# Changes to a nanobody against an ArsR-type target

The target was an HTH arsR-type domain-containing protein from Planctomycetota.

Target sequence: MNKCSHSYTETIFDMEMLLYKKQAAMAKAIGHPIRIAALEFVAGGEQCVCDIAEAVGTERSNLSKHLSVMVNAGVLASRKDGLKVMYRVKTPCVVRFLDCLKDCLKEQAAEQRKILDAMG

Starting nanobody, numbered sequentially rather than by an antibody scheme: QVKLEESGGGLVQAGGSLRLSCAASGSTFRIYVMGWFRQAPGKEREFVADIYLNLDFTYYADSVKGRFTIYRDNYKNTVYLQMNSLKPEDTAVYYCNAKKLGSIGGYWGQGTQVTVSS

Predicted structure:
């Protein structure tokens, strides 16, 4: 970018947009109730697909599709262990992000309760 | 029910070191993250560091990064906070915190005082 900056917007914006696209892809990979529940369960340690399906309360075939989305996005990793497929968290910062979202939801609920209590 | 017990606080000169310990007891099954917060007089409680016990993942507040290290015991539900290069600004009550899978709430210890004299 030169000192006159008459073409500067195209360079800076293009680089930031690529990052935003990558961020959006990762957010989309976790943007489903089943995937959030599965990820939270696996945050407690590596788990087989059967135990994840039981914990989340969905059919294994449906769960496998959701887990594949997260593996393809690099959120989870899988491995075979005999006849089982095991899943582990590959990107732990995503789990921390979800915990932050929980905290935000708790604060929103607490603020609404304060408003209702003041009215009554 | 989870009970958290902090220890290791005390008085130390600036530039010194302390190690805090937090031992979890009771229903510790499915605790997945433990960490530390601190509260100085007249200030809000602030995050210091946490460790995701099954993910080998730690995270630090910018104000302590490079000086503090959080780590766990291999065999126990105990986490440690090694605090090096302490400053008077680190003076606070330090609270241990833990979260459990499937639980909305967290668990807090009673706190341990750290005082750093200039």
């Amino acid at each position: 970018m030169n000192k006159c900056s008459h073409s500067y917007t195209e360079t800076i914006f293009d680089m930031e947009m690529l990052l935003y696209k990558k961020q959006a892809a990762m957010a989309k990979a976790i943007g489903h109730p089943i995937r959030i529940a599965a990820l939270e369960f696996v945050a407690g340690g590596e788990q087989c697909v059967c135990d994840i399906a039981e914990a989340v309360g969905t059919e294994r075939s449906n769960l496998s599709k959701h887990l594949s989305v997260m593996v393809n996005a690099g959120v989870l990793a899988s491995r075979k262990d005999g006849l089982k497929v095991m899943y582990r968290v590959k990107t732990p910062c995503v789990v921390r992000f979800l915990d932050c979202l929980k905290d935000c939801l708790k604060e929103q609920a607490a603020e609404q309760r304060k408003i209702l209590d003041a009215m009554g | 029910q989870v009970k958290l017990e902090e220890s290791g606080g005390g008085l130390v000169q600036a530039g010194g070191s302390l190690r805090l310990s937090c031992a979890a007891s009771g229903s510790t099954f499915r605790i997945y993250v433990m960490g530390w917060f601190r509260q100085a007089p007249g200030k809000e409680r602030e995050f210091v560091a946490d460790i995701y016990l099954n993910l080998d993942f730690t995270y630090y507040a910018d104000s302590v990064k490079g000086r503090f290290t959080i780590y766990r015991d291999n065999y126990k539900n105990t986490v440690y906070l090694q605090m090096n290069s302490l400053k008077p600004e680190d003076t606070a009550v330090y609270y241990c915190n833990a979260k459990k899978l499937g639980s909305i709430g967290g668990y807090w210890g009673q706190g341990t005082q750290v005082t750093v004299s200039s």

All structures and shifts in binding were computed predictions, not measurements.

## 1. Phe57 to Leu

Changing binder Phe57 to Leu sharply lowered predicted affinity relative to the parent sequence, meaning the best design so far. In CDR2, the phenyl ring had rested against target Pro92, Cys93 and Arg96. The variant could not be placed reliably on the target, suggesting that a smaller, branched side chain was a poor substitute for a flat ring. Phe57 stayed.

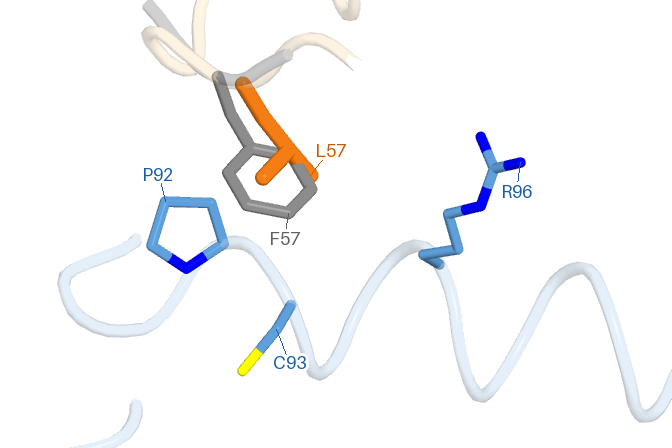
Phe57 to Leu, with the old side chain in gray, the new one in orange, and target Pro92, Cys93 and Arg96 in blue. These views use one predicted model apiece and draw its polar contacts as dashes; the description keeps to bonds found in a majority of the models.

## 2. Tyr52 to Leu

Per the model, binding after changing Tyr52 to Leu moved steeply downward. This CDR2 tyrosine had lain against target Val95 and Arg96 and hydrogen-bonded to target Asp99. Leucine offered neither ring nor hydroxyl, which may explain why no dependable binding arrangement emerged. The change was dropped.

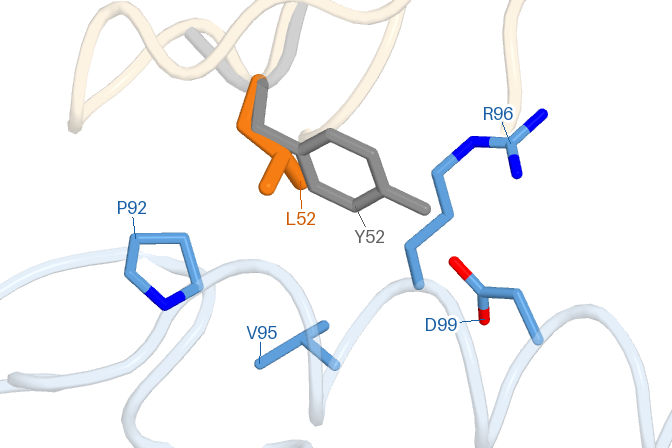
Tyr52 to Leu, overlaid on the parent pose beside target Pro92, Val95, Arg96 and Asp99.

## 3. Leu55 to Trp

In this model, Leu55 to Trp appeared to leave the nanobody far worse at binding. The CDR2 leucine had nestled among target Ala43, Val89, Pro92 and Val95. Tryptophan was plausibly too bulky for this nonpolar patch, although the variant's placement was too uncertain to show that. Leu55 was retained.

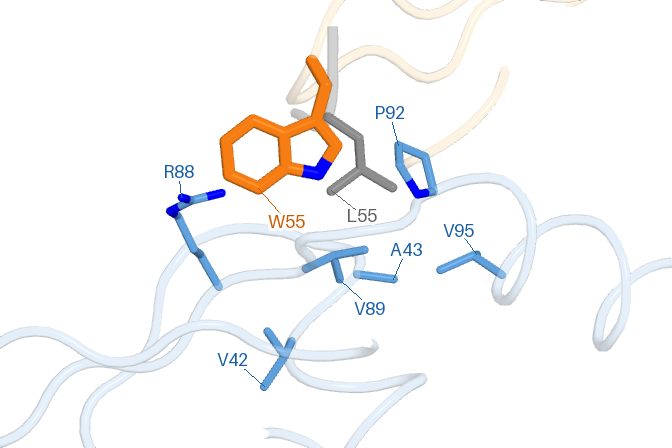
Leu55 to Trp among target Val42, Ala43, Arg88, Val89, Pro92 and Val95.

## 4. Tyr52 to Arg, Gly102 to Pro and Gly105 to Pro

With Tyr52 to Arg, Gly102 to Pro and Gly105 to Pro, affinity was estimated to be far lower than that of the parent sequence. The CDR3 glycines had only grazed target Glu40 and Lys106, respectively, whereas Tyr52 had been closely engaged. Arginine might have repelled target Arg96, and the prolines might have distorted the loop, but no reliable complex emerged and the effects could not be separated. None was kept.

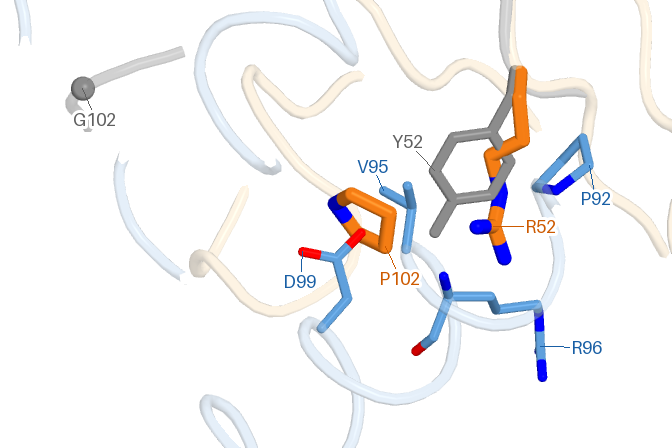
Tyr52 to Arg and Gly102 to Pro, overlaid on the parent pose with target Pro92, Val95, Arg96 and Asp99.

## 5. Gly105 to Asp

Changing Gly105 to Asp raised predicted affinity relative to the parent sequence. This CDR3 position made only marginal contact with target Lys106, both before and after. A carboxylate near that lysine could have supplied some electrostatic attraction, but the contacts alone did not explain the gain. The variant became the parent sequence.

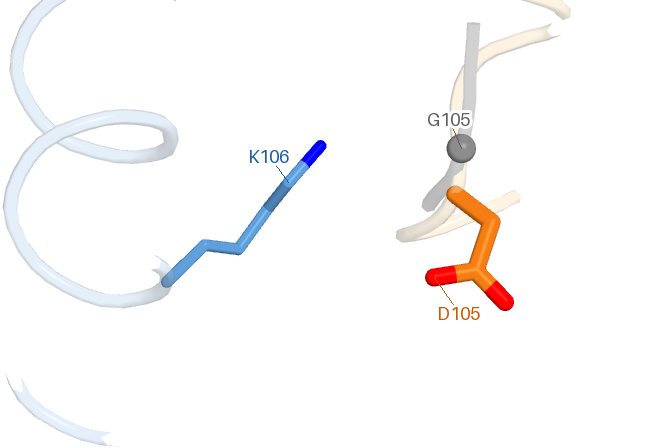
Gly105 to Asp beside target Lys106.

## 6. Tyr52 to Asn, Asn54 to Phe and Phe57 to His

After Tyr52 to Asn, Asn54 to Phe and Phe57 to His, modelled binding moved far downward. Binder Asn54 had sat against target Gly44 and Gly45, while the two CDR2 rings had covered the helix around target Arg96. The variant had no trustworthy placement. Smaller polar residues may have covered that helix poorly, or Phe54 may have crowded the glycines. The whole set was discarded.

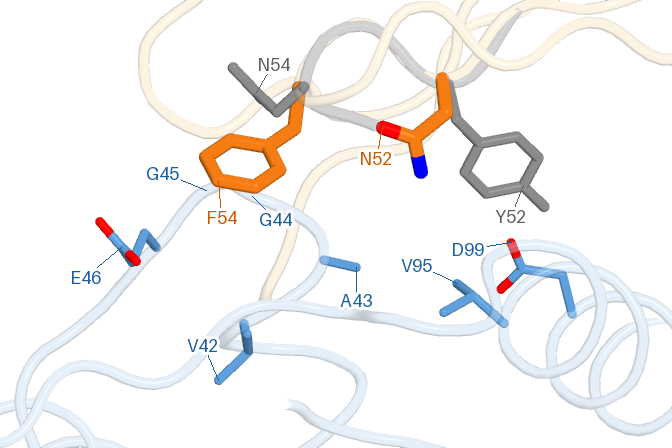
Asn54 to Phe and Tyr52 to Asn, overlaid on the parent pose with target residues including Gly44, Gly45, Val95 and Asp99.

## 7. Leu101 to Ile

In this model, Leu101 to Ile appeared to make the nanobody better at binding. In the parent sequence, this CDR3 leucine had contacted target Glu40 and Gly44. Isoleucine kept Glu40 and exchanged Gly44 for target Phe41. Branching closer to the backbone probably steered the same nonpolar bulk toward a more useful, aromatic partner. Ile101 was carried forward.

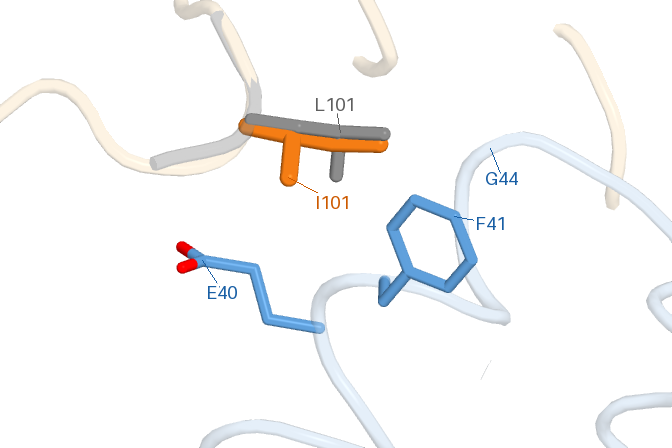
Leu101 to Ile with target Glu40, Phe41 and Gly44.

## 8. Leu55 to Val

The Leu55 to Val variant's affinity was estimated to be much lower than that of the parent sequence. Valine still met target Val89 and Pro92 but lost target Ala43 and Val95. Although hydrophobic, it seemed too short to span the patch that leucine had covered. Leu55 stayed.

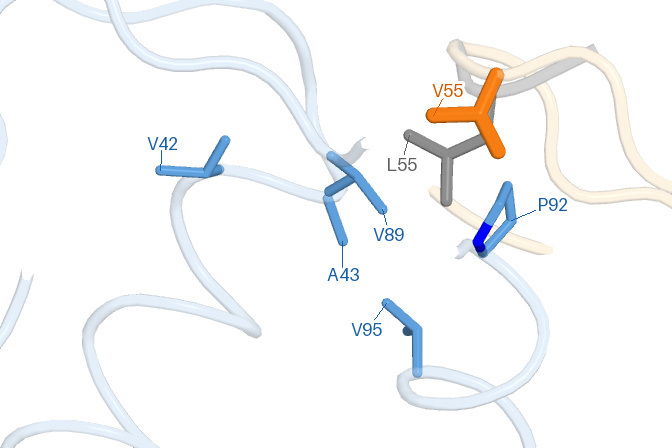
Leu55 to Val among target Val42, Ala43, Val89, Pro92 and Val95.

## 9. Ile104 to Phe

Changing Ile104 to Phe raised the binder's predicted affinity. The CDR3 isoleucine had contributed a backbone hydrogen bond to target Lys106. Phenylalanine preserved it and also settled against target Lys102 and Lys106. Lysine carries a long hydrocarbon stem beneath its charge, and these stems probably gave the ring a surface to rest on. Phe104 joined the parent sequence.

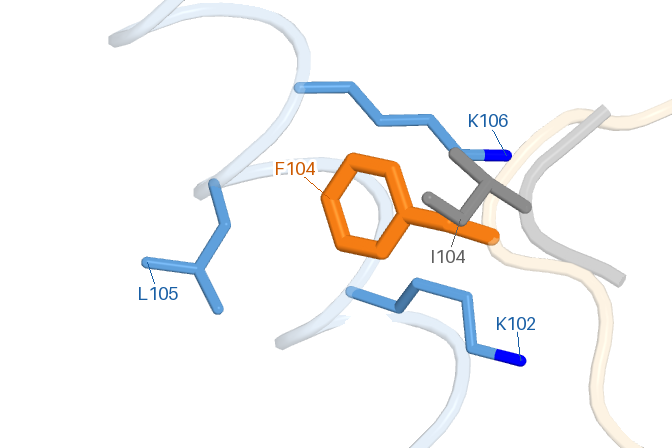
Ile104 to Phe beside target Lys102, Leu105 and Lys106.

## 10. Phe57 to Tyr

Per the model, binding after Phe57 to Tyr moved neither clearly up nor down. Tyrosine met target Pro92, Cys93 and Arg96 just as phenylalanine had. Together with the leucine variant, this suggested that the six-membered ring mattered and that a hydroxyl added little. The parent sequence kept Phe57.

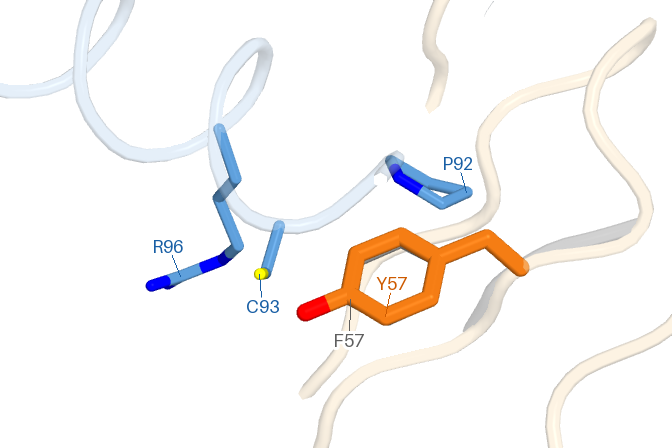
Phe57 to Tyr with target Pro92, Cys93 and Arg96.

## 11. Leu55 to Ile

In this model, Leu55 to Ile appeared to leave the nanobody worse at binding. Isoleucine held target Ala43, Val89 and Pro92 but lost target Val95. Keeping Ala43 may have made the penalty milder than with valine. The same swap had helped at binder position 101, so the preferred branching seemed to depend on the local surface. The change was dropped.

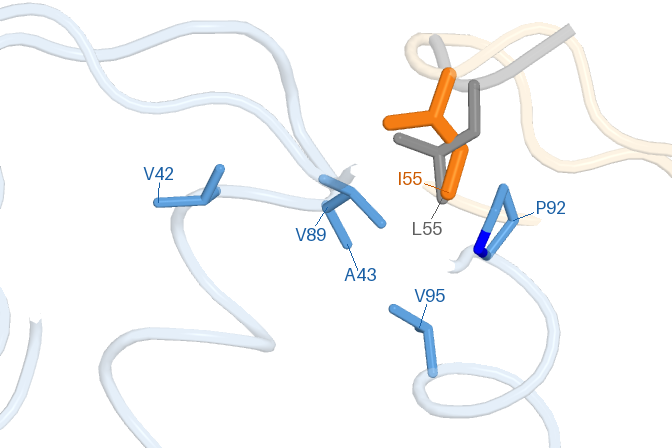
Leu55 to Ile among target Val42, Ala43, Val89, Pro92 and Val95.

## 12. Tyr52 to Lys

The Tyr52 to Lys variant's estimated affinity was far below that of the parent sequence. Lysine could in principle have paired with target Asp99, the tyrosine's hydrogen-bond partner, yet no convincing complex formed. As with leucine, losing the ring against target Val95 and Arg96 was a likely cause, perhaps compounded here by repulsion from that arginine. Tyr52 was retained.

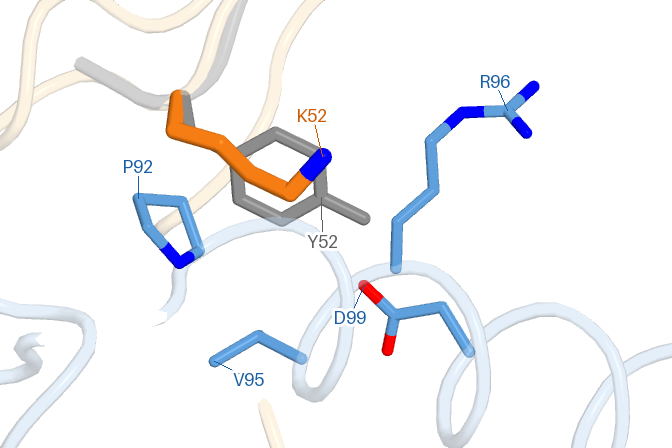
Tyr52 to Lys, overlaid on the parent pose beside target Pro92, Val95, Arg96 and Asp99.

## 13. Gly106 to Asp

Changing Gly106 to Asp left predicted affinity about level with the parent sequence. The CDR3 glycine had merely brushed target Lys106. Aspartate formed a salt bridge with it but also approached the negative charge of target Asp103. Elsewhere, binder Lys99 gained contact with target Asp99 while nearing the positive target Lys106, and binder Leu55 lost target Val95. These gains and costs may have cancelled, and the variant was not adopted.

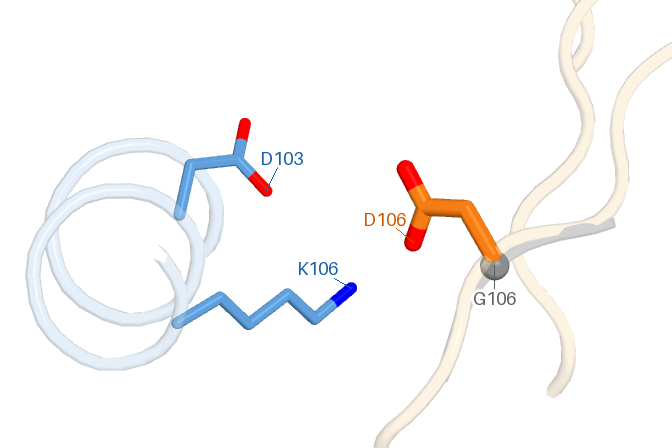
Gly106 to Asp with target Asp103 and Lys106.

## 14. Leu55 to Tyr, Lys99 to Tyr and Gly102 to His

After Leu55 to Tyr, Lys99 to Tyr and Gly102 to His, modelled binding moved sharply downward. Binder Tyr55 hydrogen-bonded to the backbone of target Val42 and Val89 but gave up target Pro92 and Val95. In CDR3, Tyr99 forfeited the salt bridge to target Asp103. Binder His102 kept a backbone hydrogen bond to target Glu40, lay against target Ala37, Glu40 and Ala55, and bonded to the Ala37 backbone.

Despite further new contacts nearby, binder Tyr52 and Phe57 both lost target Arg96, and Phe57 also lost target Cys93. CDR2 seemed to have shifted at a cost the new hydrogen bonds did not repay, though no single change could be blamed. None was kept.

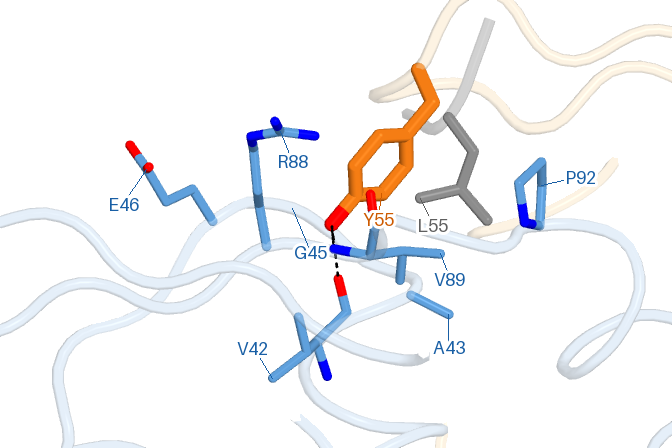
Leu55 to Tyr with target residues including Val42, Ala43, Gly45, Arg88 and Val89.

## 15. Tyr32 to Lys, Tyr52 to Asp and Ile101 to Thr

In this model, Tyr32 to Lys, Tyr52 to Asp and Ile101 to Thr appeared to leave the nanobody much worse at binding. In CDR1, Tyr32 had hydrogen-bonded to target Glu40, Asp99 and Lys102 and also touched target Ala43. The variant could not be positioned with confidence. It removed two rings, risked repulsion between binder Asp52 and target Asp99, and made a partner of target Phe41 more polar, any of which could have contributed. The parent sequence stood.

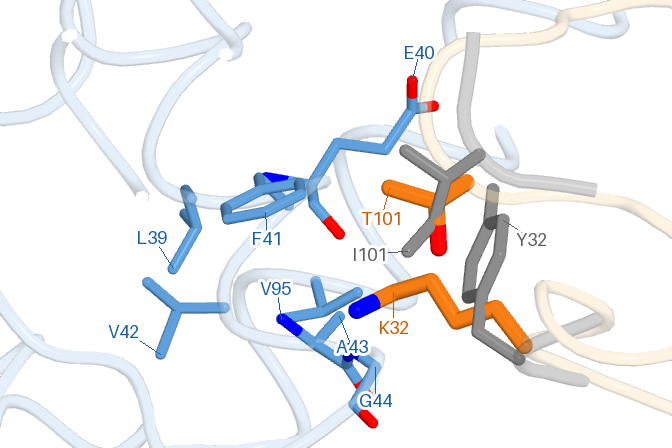
Tyr32 to Lys and Ile101 to Thr, overlaid on the parent pose with target Leu39 through Gly44 and Val95.

## 16. Phe29 to Ala, Gly102 to Phe and Gly106 to Asp

With Phe29 to Ala, Gly102 to Phe and Gly106 to Asp, affinity was estimated to be higher than that of the parent sequence. Position 29 in CDR1 had no consistent target contact in either form. Binder Phe102 kept the backbone hydrogen bond to target Glu40 and spread its ring over target Ala37, Phe41 and Ala55. Binder Asp106 again formed a salt bridge to target Lys106 near target Asp103, and binder Lys99 gained contact with target Asp99.

Because Gly106 to Asp alone had made little difference, the new nonpolar packing was the likeliest explanation, but Phe102 was not tested by itself. All three changes were carried forward.

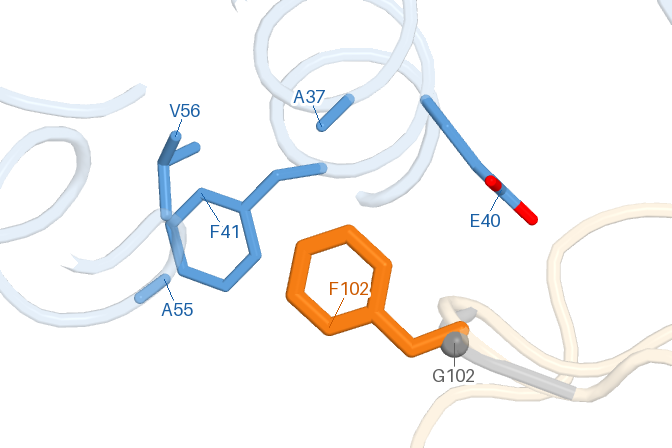
Gly102 to Phe with target Ala37, Glu40, Phe41, Ala55 and Val56.

## 17. Arg30 to Asn

Changing Arg30 to Asn neither raised nor lowered predicted affinity appreciably. The CDR1 arginine had only skimmed target Phe41, and asparagine made no lasting contact. Binder Ile101 also lost its contact with target Glu40, without evident cost. Arg30 stayed.

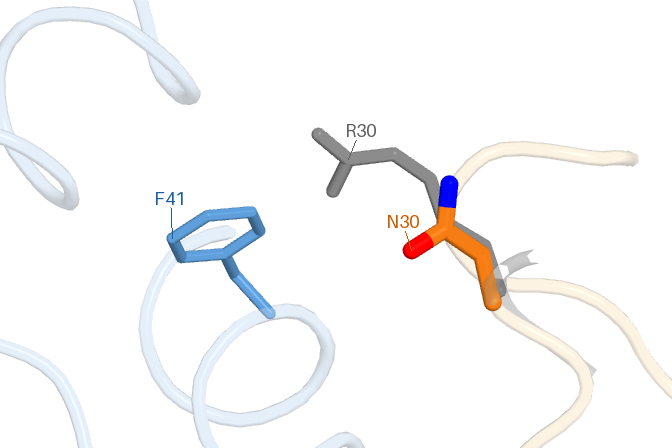
Arg30 to Asn near target Phe41.

## 18. Arg30 to Lys

Per the model, binding after Arg30 to Lys hardly moved. Lysine preserved the charge but found no stable target partner, and binder Ile101 again lost target Glu40. With neutral and positive replacements faring alike, position 30 seemed peripheral. The parent sequence was unchanged.

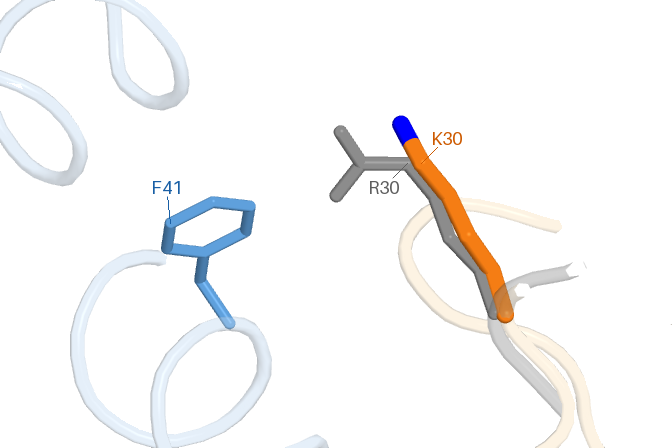
Arg30 to Lys near target Phe41.

## Final design and what the predictions favored

The best design was variant 16, carrying Phe29 to Ala, Leu101 to Ile, Gly102 to Phe, Ile104 to Phe, Gly105 to Asp and Gly106 to Asp. It was predicted to bind far better than the starting nanobody, through a confidently modelled interface.

Final sequence: QVKLEESGGGLVQAGGSLRLSCAASGSTARIYVMGWFRQAPGKEREFVADIYLNLDFTYYADSVKGRFTIYRDNYKNTVYLQMNSLKPEDTAVYYCNAKKIFSFDDYWGQGTQVTVSS

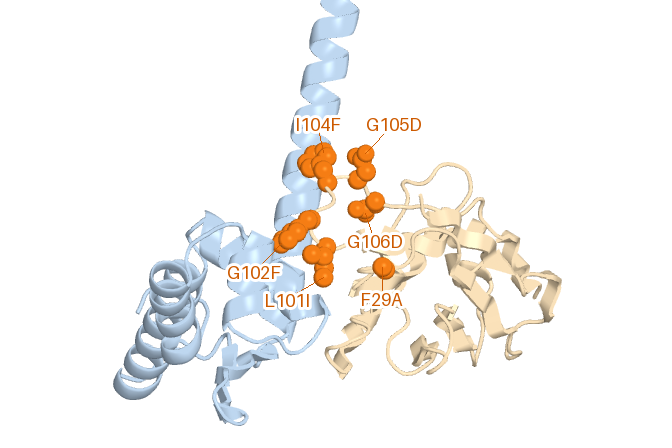
The whole final complex, with the target in pale blue, the binder in pale orange and side chains that differ from the start as orange spheres.

The predictions favored preserving the binder's CDR2: tyrosine at 52 against target Val95, Arg96 and Asp99, leucine at 55 against target Ala43, Val89 and Pro92, and phenylalanine or tyrosine at 57. Binder Phe47, Asp50 and Tyr59 also surrounded target Arg96, with Asp50 forming a salt bridge, but these were never varied. Binder Tyr32 bonded to target Asp99, binder Asn54 lay against target Gly44 and Gly45, and binder Lys99 paired with target Asp103. These three were changed only in combinations, so their individual importance remained uncertain.

Room for predicted improvement lay mainly in CDR3. The model favored isoleucine at 101 against target Phe41, phenylalanine at 104 against target Lys106, and aspartate at 105. Phenylalanine at 102 was probably helpful too, whereas aspartate at 106 brought no clear gain alone, perhaps because its salt bridge came with a like charge nearby. The predictions argued against removing the ring at 52 or 57, and against making the side chain at 55 larger, smaller or differently branched.